Interviewer: The target is the Nudix hydrolase domain of mouse uridine diphosphate glucose pyrophosphatase NUDT22: ADPLGVGAALVTADDFLVFLRRSQQVAEAPGLVDVPGGHPEPQALCSGGIPRHKDLPGLLVVRELFSSVLQEICDEVNLPLHTLSQPLLLGIACNETSAGRASAEFYVQCSLTSEEVRSYYLSGGPEAHESTGIIFVETQRVQRLQETEMWAQLCPSAKGAILLYNRH

The starting nanobody, numbered sequentially, is: EVKLVESGGGLVQPGGSLRLSCAASGRTSGIYLMGWYRQTPGKQRDLVAGISRGGSTNYGDSVKGRFTISRDNTKNTVYLQMNSLKPEDTAVYYCAAVLPPSPGIYEFGYWGQGTQVTVSS

In silico complex, binder last:
Amino acid sequence: ADPLGVGAALVTADDFLVFLRRSQQVAEAPGLVDVPGGHPEPQALCSGGIPRHKDLPGLLVVRELFSSVLQEICDEVNLPLHTLSQPLLLGIACNETSAGRASAEFYVQCSLTSEEVRSYYLSGGPEAHESTGIIFVETQRVQRLQETEMWAQLCPSAKGAILLYNRH
Amino acid sequence: EVKLVESGGGLVQPGGSLRLSCAASGRTSGIYLMGWYRQTPGKQRDLVAGISRGGSTNYGDSVKGRFTISRDNTKNTVYLQMNSLKPEDTAVYYCAAVLPPSPGIYEFGYWGQGTQVTVSS
Repeated sequence: ADPLGVGAALVTADDFLVFLRRSQQVAEAPGLVDVPGGHPEPQALCSGGIPRHKDLPGLLVVRELFSSVLQEICDEVNLPLHTLSQPLLLGIACNETSAGRASAEFYVQCSLTSEEVRSYYLSGGPEAHESTGIIFVETQRVQRLQETEMWAQLCPSAKGAILLYNRH
Repeated sequence: EVKLVESGGGLVQPGGSLRLSCAASGRTSGIYLMGWYRQTPGKQRDLVAGISRGGSTNYGDSVKGRFTISRDNTKNTVYLQMNSLKPEDTAVYYCAAVLPPSPGIYEFGYWGQGTQVTVSS
């Protein structure tokens, strides 16, 4: 089974969107640019082969996605949780080239500036995160990101996140 | 894609000098800025010196006047000449690079492995 991914259009206090460079060593989309996110592992709600509660409502799964996107940001970008807003769901992006895999894409505001976010991300050195680089793009510039050389470097989930962000 | 390798660290007496080198390989034509940071245990990495592709330099306040950064574009190498070394300069020194995934957009997070500098009698 292919679990639903999560991703975030993460906006800094000085109006930059945050992107991350994927490792060359990962199996999917090596070396491409993504938004912060991942594939959530349900905490108490998932039963991989041993059911715990078969009648759990879909609302609990949705709540898990909201909390999961924040946790992925904290883990990968190394930001304090209290600096992040509650996520706003922008929509679902589907990767047409990857058997229809889907990601829930969120808008998250950060109370830190891009310089502060960079400092947190870099403070632990390269072993503190799976990504290999961090990129900041002014939100005004994101409106026409499709016209830049960076667009070709974005993985499909990141392209989806940007398109959803630009329509919100 | 970009690999950074530092060399030149070591043990030196107070008042002495060292010259660090950082050789870049791979996709080096895209490097916008190279520089040096240093880190002591338990602290964040501090900027020591940076040099742009065009040769503009900047320095941390504590090293200004004592350290000089330079660049050899034919070898894709930056150097840090460290003079009048003090015990406070003891740290791991890391080479860093800034790349542009697109003109006017900058990507951070490219580091070398670090080289130890120890200033001690």

Every structure and outcome here is predicted by computation, not measured.

What happens with binder Gly30 to Asn in CDR1 and Ser102 to Ala in CDR3?

Designer: Computed binding probably goes down. Ser102 hydrogen-bonds to the target's Glu149 backbone and rests against its Met150, while alanine, lacking the hydroxyl, only grazes them. Position 30 makes no lasting contact either way.

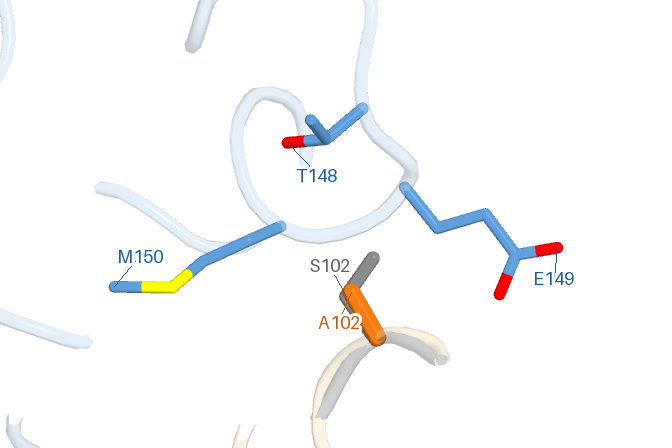
Ser102 to Ala, with the old side chain gray, the new one orange, and target Thr148, Glu149 and Met150 blue. Here and below, any dashes link polar atoms that lie close in one sampled model; the discussion ignores those that don't recur across predictions.

Interviewer: And Asn58 to Asp in CDR2, with Pro100 to Arg, Ser102 to Arg and Pro103 to Glu in CDR3?

Designer: Computed binding is about level, so the starting design stays. The nanobody docks differently, with Asp58 forming a salt bridge to target Arg52 and Arg102 against target Leu163. Position 103 loses its backbone hydrogen bond to target Arg141 and sits near the like charge of target Glu96.

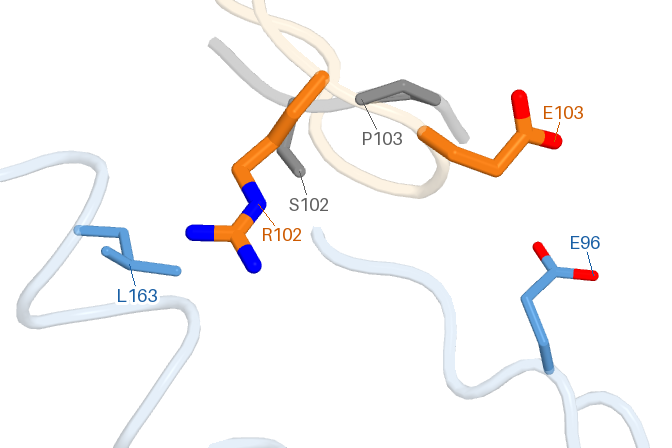
Ser102 to Arg and Pro103 to Glu near target Glu96 and Leu163, with the old binder overlaid on the new pose.

Interviewer: What about Leu33 to Ile in CDR1 with Pro101 to Ile in CDR3?

Designer: The pair is predicted to be tolerated, without gain. Pro101 originally touches target Ile135 and hydrogen-bonds through its backbone to target Gln153. In a changed pose, Ile101 meets target Arg167, and the previously idle position 33 finds the target's hydrophobic Leu56 and Leu60.

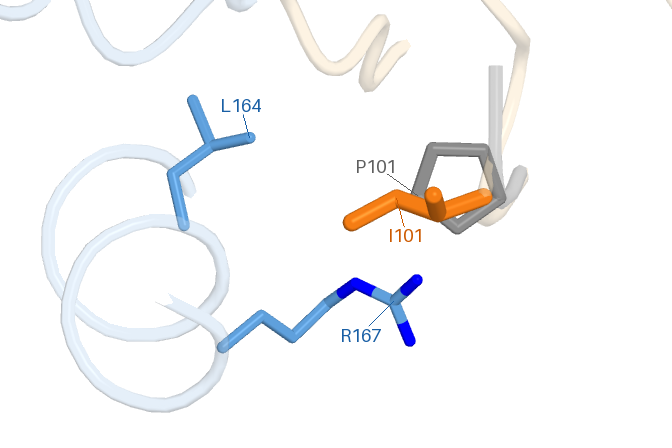
Pro101 to Ile near target Leu164 and Arg167, overlaid in the new pose.

Interviewer: Within CDR3, how do Ser102 to Tyr and Tyr106 to Met fare?

Designer: Expected binding hardly moves. The larger Tyr102 hydrogen-bonds to target Arg21 and lies against target Glu149, Met150 and Gln153. That gain may be offset as binder Pro101 loses its contacts and binder Ile105 leaves Met150. Position 106 only brushes the target either way.

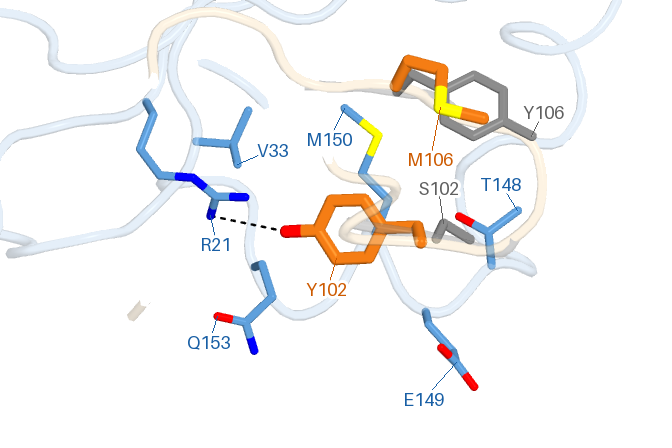
Ser102 to Tyr and Tyr106 to Met, with target Arg21, Glu149, Met150 and Gln153.

Interviewer: And Tyr106 to Leu alone?

Designer: It is predicted to be tolerated, but is not kept. Leucine skims target Ile134, Ile135 and Phe136 as tyrosine does, so the ring seems dispensable here. Binder Ser102 also loses its hydrogen bond, suggesting that bond matters little.

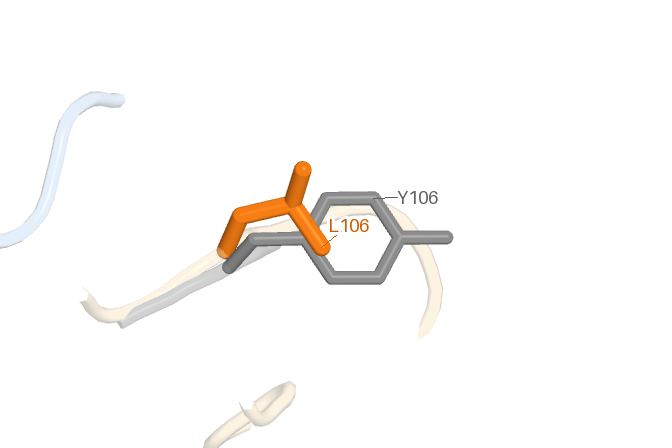
Tyr106 to Leu, with no target residue close enough to draw.

Interviewer: What comes of Pro101 to Leu, Pro103 to Trp, Glu107 to Val and Gly109 to Asn, all in CDR3?

Designer: Computed binding falls sharply, and no reliable docking emerges. Valine cannot keep Glu107's salt bridge to target Arg21, a plausible cause, though this variant cannot separate the edits.

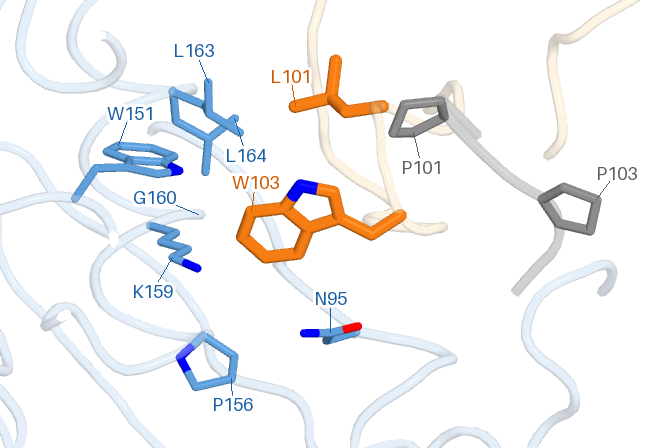
Pro103 to Trp and Pro101 to Leu, overlaid in the new pose near target Trp151, Pro156 and Leu163.

Interviewer: How about Pro103 to Asp, Ile105 to Trp, Tyr106 to Ala and Phe108 to Met?

Designer: This is expected to be a far weaker binder, with no dependable pose. In the starting CDR3, Ile105 nestles among target Val137, Arg141 and Met150, and Phe108 lies against target Arg118 and Phe136. A bulkier 105 and a ringless 108 may spoil those fits.

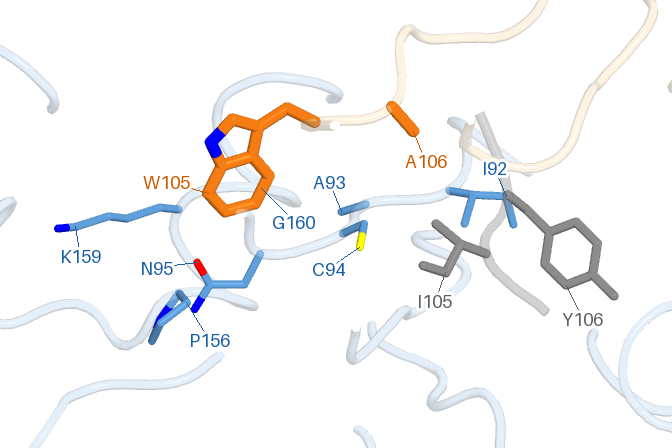
Ile105 to Trp and Tyr106 to Ala, overlaid in the new pose near target Ile92, Asn95 and Pro156.

Interviewer: And Gly54 to Asp in CDR2 with Ser102 to Glu?

Designer: The pair is predicted to be damaging, and the placement becomes uncertain. Gly54 has no stable contact to lose. Glu102 would bring negative charge near target Glu149, so repulsion is one possible reason.

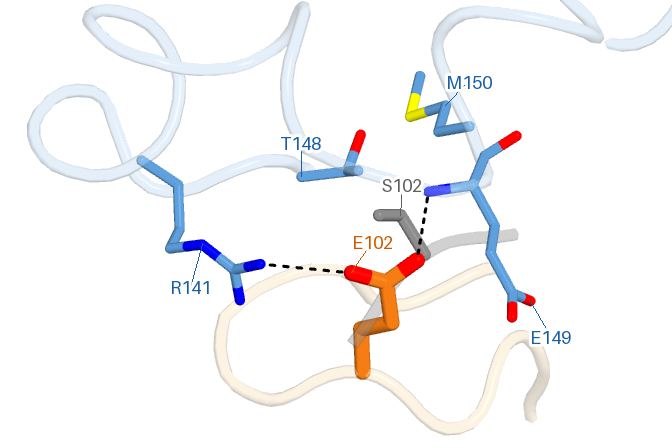
Ser102 to Glu, overlaid in the new pose near target Arg141, Glu149 and Met150.

Interviewer: What do Ser102 to Arg, Pro103 to Lys, Gly104 to Glu and Ile105 to Tyr do?

Designer: Computed binding goes down a long way, leaving no trustworthy pose. The original backbone at 103 and 104 hydrogen-bonds to target Arg141. Replacing rigid proline and flexible glycine may reshape that stretch, and tyrosine may crowd Ile105's site.

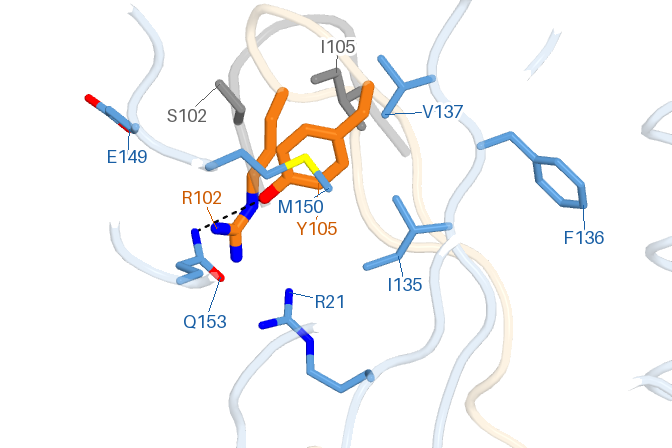
Ile105 to Tyr and Ser102 to Arg, with target Arg21, Val137, Glu149 and Met150.

Interviewer: What about Glu107 to Val by itself?

Designer: It is predicted to be severely damaging, with the docking unresolved. Glu107 rests against target Ile135 and Arg21, pairing with the arginine's charge. Valine is shorter and uncharged, which points to that salt bridge as an anchor.

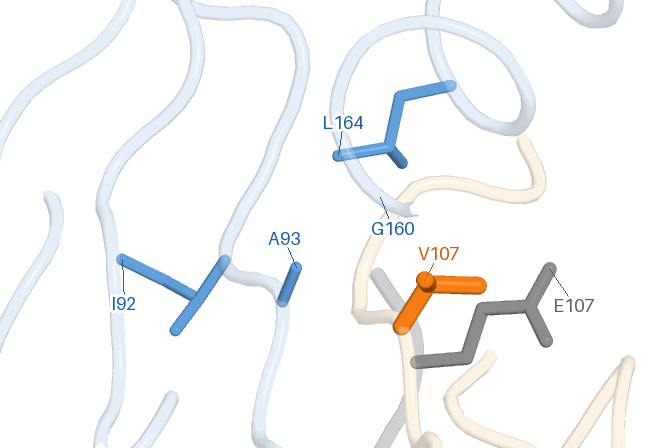
Glu107 to Val, overlaid in the new pose near target Ile92, Ala93, Gly160 and Leu164.

Interviewer: And Pro101 to Leu, Pro103 to Gln, Phe108 to Val and Tyr110 to Glu in CDR3?

Designer: Computed binding stays about the same, so the start remains the best design so far. The pose changes: Leu101 meets target Leu163 and Arg167, Gln103 hydrogen-bonds to target Glu96, and Val108 lies along target Leu89 and Leu90. Glu110 has no steady partner. This says little about valine at Phe108's original site.

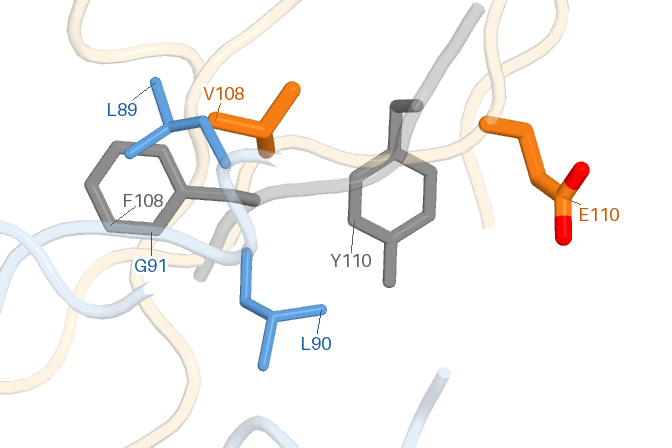
Phe108 to Val and Tyr110 to Glu, overlaid in the new pose near target Leu89, Leu90 and Gly91.

Interviewer: How do Pro101 to Val, Gly104 to Gln, Ile105 to Tyr and Tyr110 to Gln fare?

Designer: A much weaker binder is expected, without a credible pose. Tyr110 has only glancing contacts to lose. Replacing Gly104 and enlarging Ile105 may again disturb the fit around target Arg141, but neither edit is isolated.

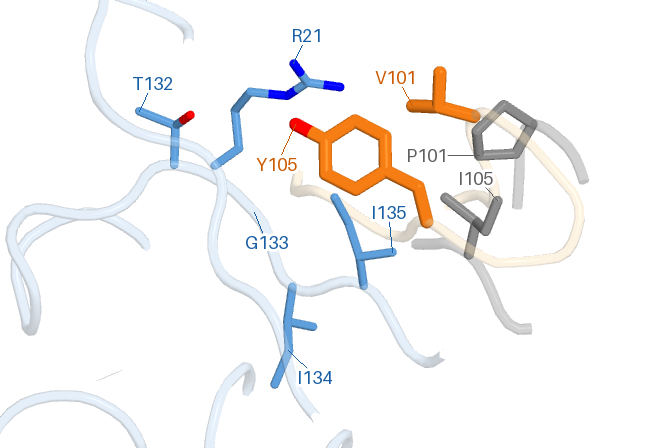
Ile105 to Tyr and Pro101 to Val, overlaid in the new pose near target Arg21, Ile134 and Ile135.

Interviewer: What about Leu33 to Glu with Val98 to Gly in CDR3?

Designer: Computed binding goes up, making this the best design so far. Where leucine has no steady contact, Glu33 forms a salt bridge with target Arg118. Binder Gly104 and Tyr106 gain backbone hydrogen bonds to the target strand at Glu138 and Phe136, and Tyr106 meets target Phe16, while binder Pro101 disengages and Ser102 loses its hydrogen bond. The charge pair is a likely contributor, though Gly98, without a contact itself, may let the loop resettle.

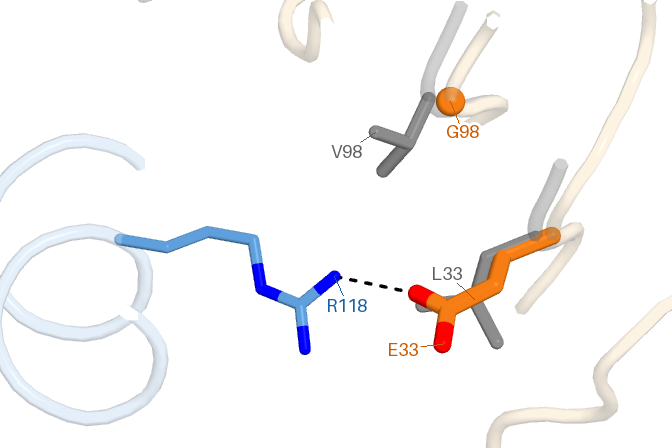
Leu33 to Glu and Val98 to Gly, overlaid in the new pose with target Arg118.

Interviewer: On that design, what do Glu107 to Asp and Phe108 to Glu do?

Designer: They are predicted to be very damaging, and no pose is convincing. Aspartate keeps the charge but may fall short of target Arg21, while Glu108 removes the ring that lies against target Arg118 and Phe136. Either could be responsible.

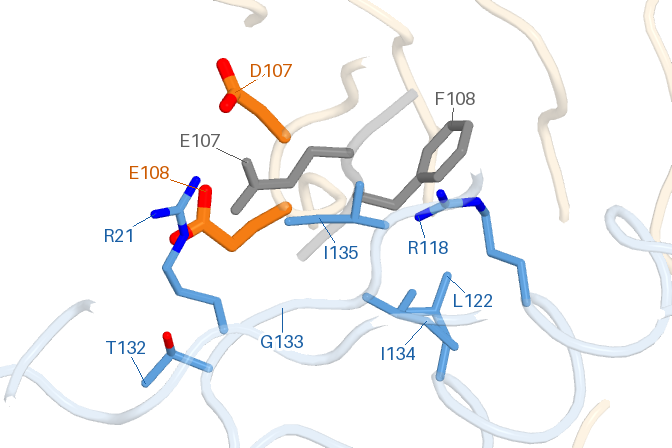
Phe108 to Glu and Glu107 to Asp, with target Arg21, Arg118, Ile134 and Ile135.

Interviewer: And Pro101 to Leu alone?

Designer: This is expected to be a stronger binder, and the edit is carried forward. Leucine reaches target Ile135 and Met150, plausibly covering hydrophobic surface that the disengaged proline leaves open. Binder Gly104 and Tyr106 lose their recently gained contacts, but Gly104 and Ile105 regain target Arg141, and Glu107 settles against target Arg21.

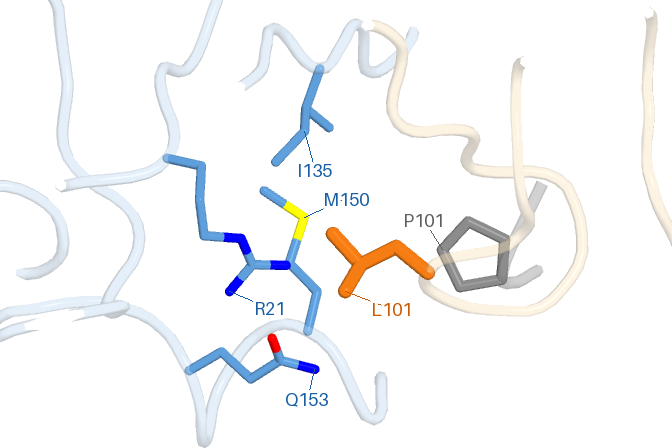
Pro101 to Leu, with target Arg21, Ile135, Met150 and Gln153.

Interviewer: What comes of Tyr32 to Ile in CDR1, Ser52 to Thr in CDR2, Pro100 to Arg and Pro103 to Glu?

Designer: The set is predicted to be advantageous and is kept. Glu103 retains the backbone hydrogen bond to target Arg141 and adds side-chain packing and a salt bridge there. The other edited positions make no stable contacts, so this pairing may explain the gain, though it is not isolated. Binder Gly104 switches from target Arg141 back to Glu138, and binder Tyr106 recovers its contacts while Leu101 loses its own.

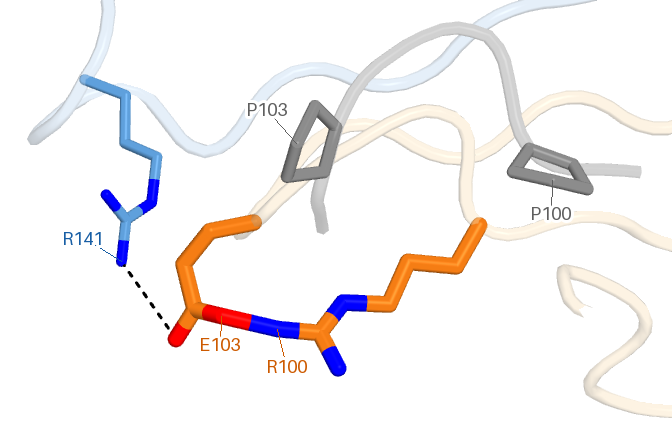
Pro103 to Glu and Pro100 to Arg, with target Arg141.

Interviewer: Which design is best overall?

Designer: The one carrying Tyr32 to Ile, Leu33 to Glu, Ser52 to Thr, Val98 to Gly, Pro100 to Arg, Pro101 to Leu and Pro103 to Glu. Its interface is confidently modelled, and its computed binding is far above the start's. Its sequence is: EVKLVESGGGLVQPGGSLRLSCAASGRTSGIIEMGWYRQTPGKQRDLVAGITRGGSTNYGDSVKGRFTISRDNTKNTVYLQMNSLKPEDTAVYYCAAGLRLSEGIYEFGYWGQGTQVTVSS

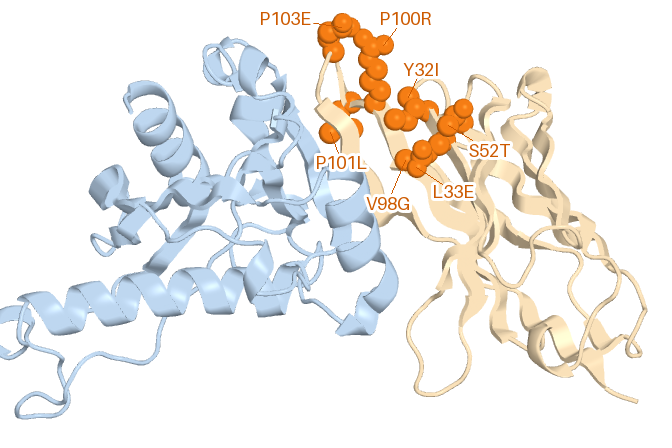
The final complex, with the target pale blue, the binder pale orange and side chains that differ from the start as orange spheres.

Interviewer: What does this target want from a binder?

Designer: The predictions favor glutamates facing its arginines: binder Glu107 at Arg21, Glu33 at Arg118 and Glu103 at Arg141, with the clearest evidence for Glu107. They favor a CDR3 whose backbone at 104, 106 and 108 pairs with the target strand at Glu138, Phe136 and Ile134, with a modest hydrophobic side chain at 105 and an aromatic one at 108. Framework Tyr37, Gln44, Arg45 and Trp111 cover the target from Leu122 to Pro126.

Position 106 appears tolerant, at least in the starting design, and leucine at 101 helps in one setting, though its contacts do not persist. The predictions argue against removing Glu107's charge and, from combined edits only, against bulky aromatics at 105, replacing Gly104, or glutamate at 102 or 108.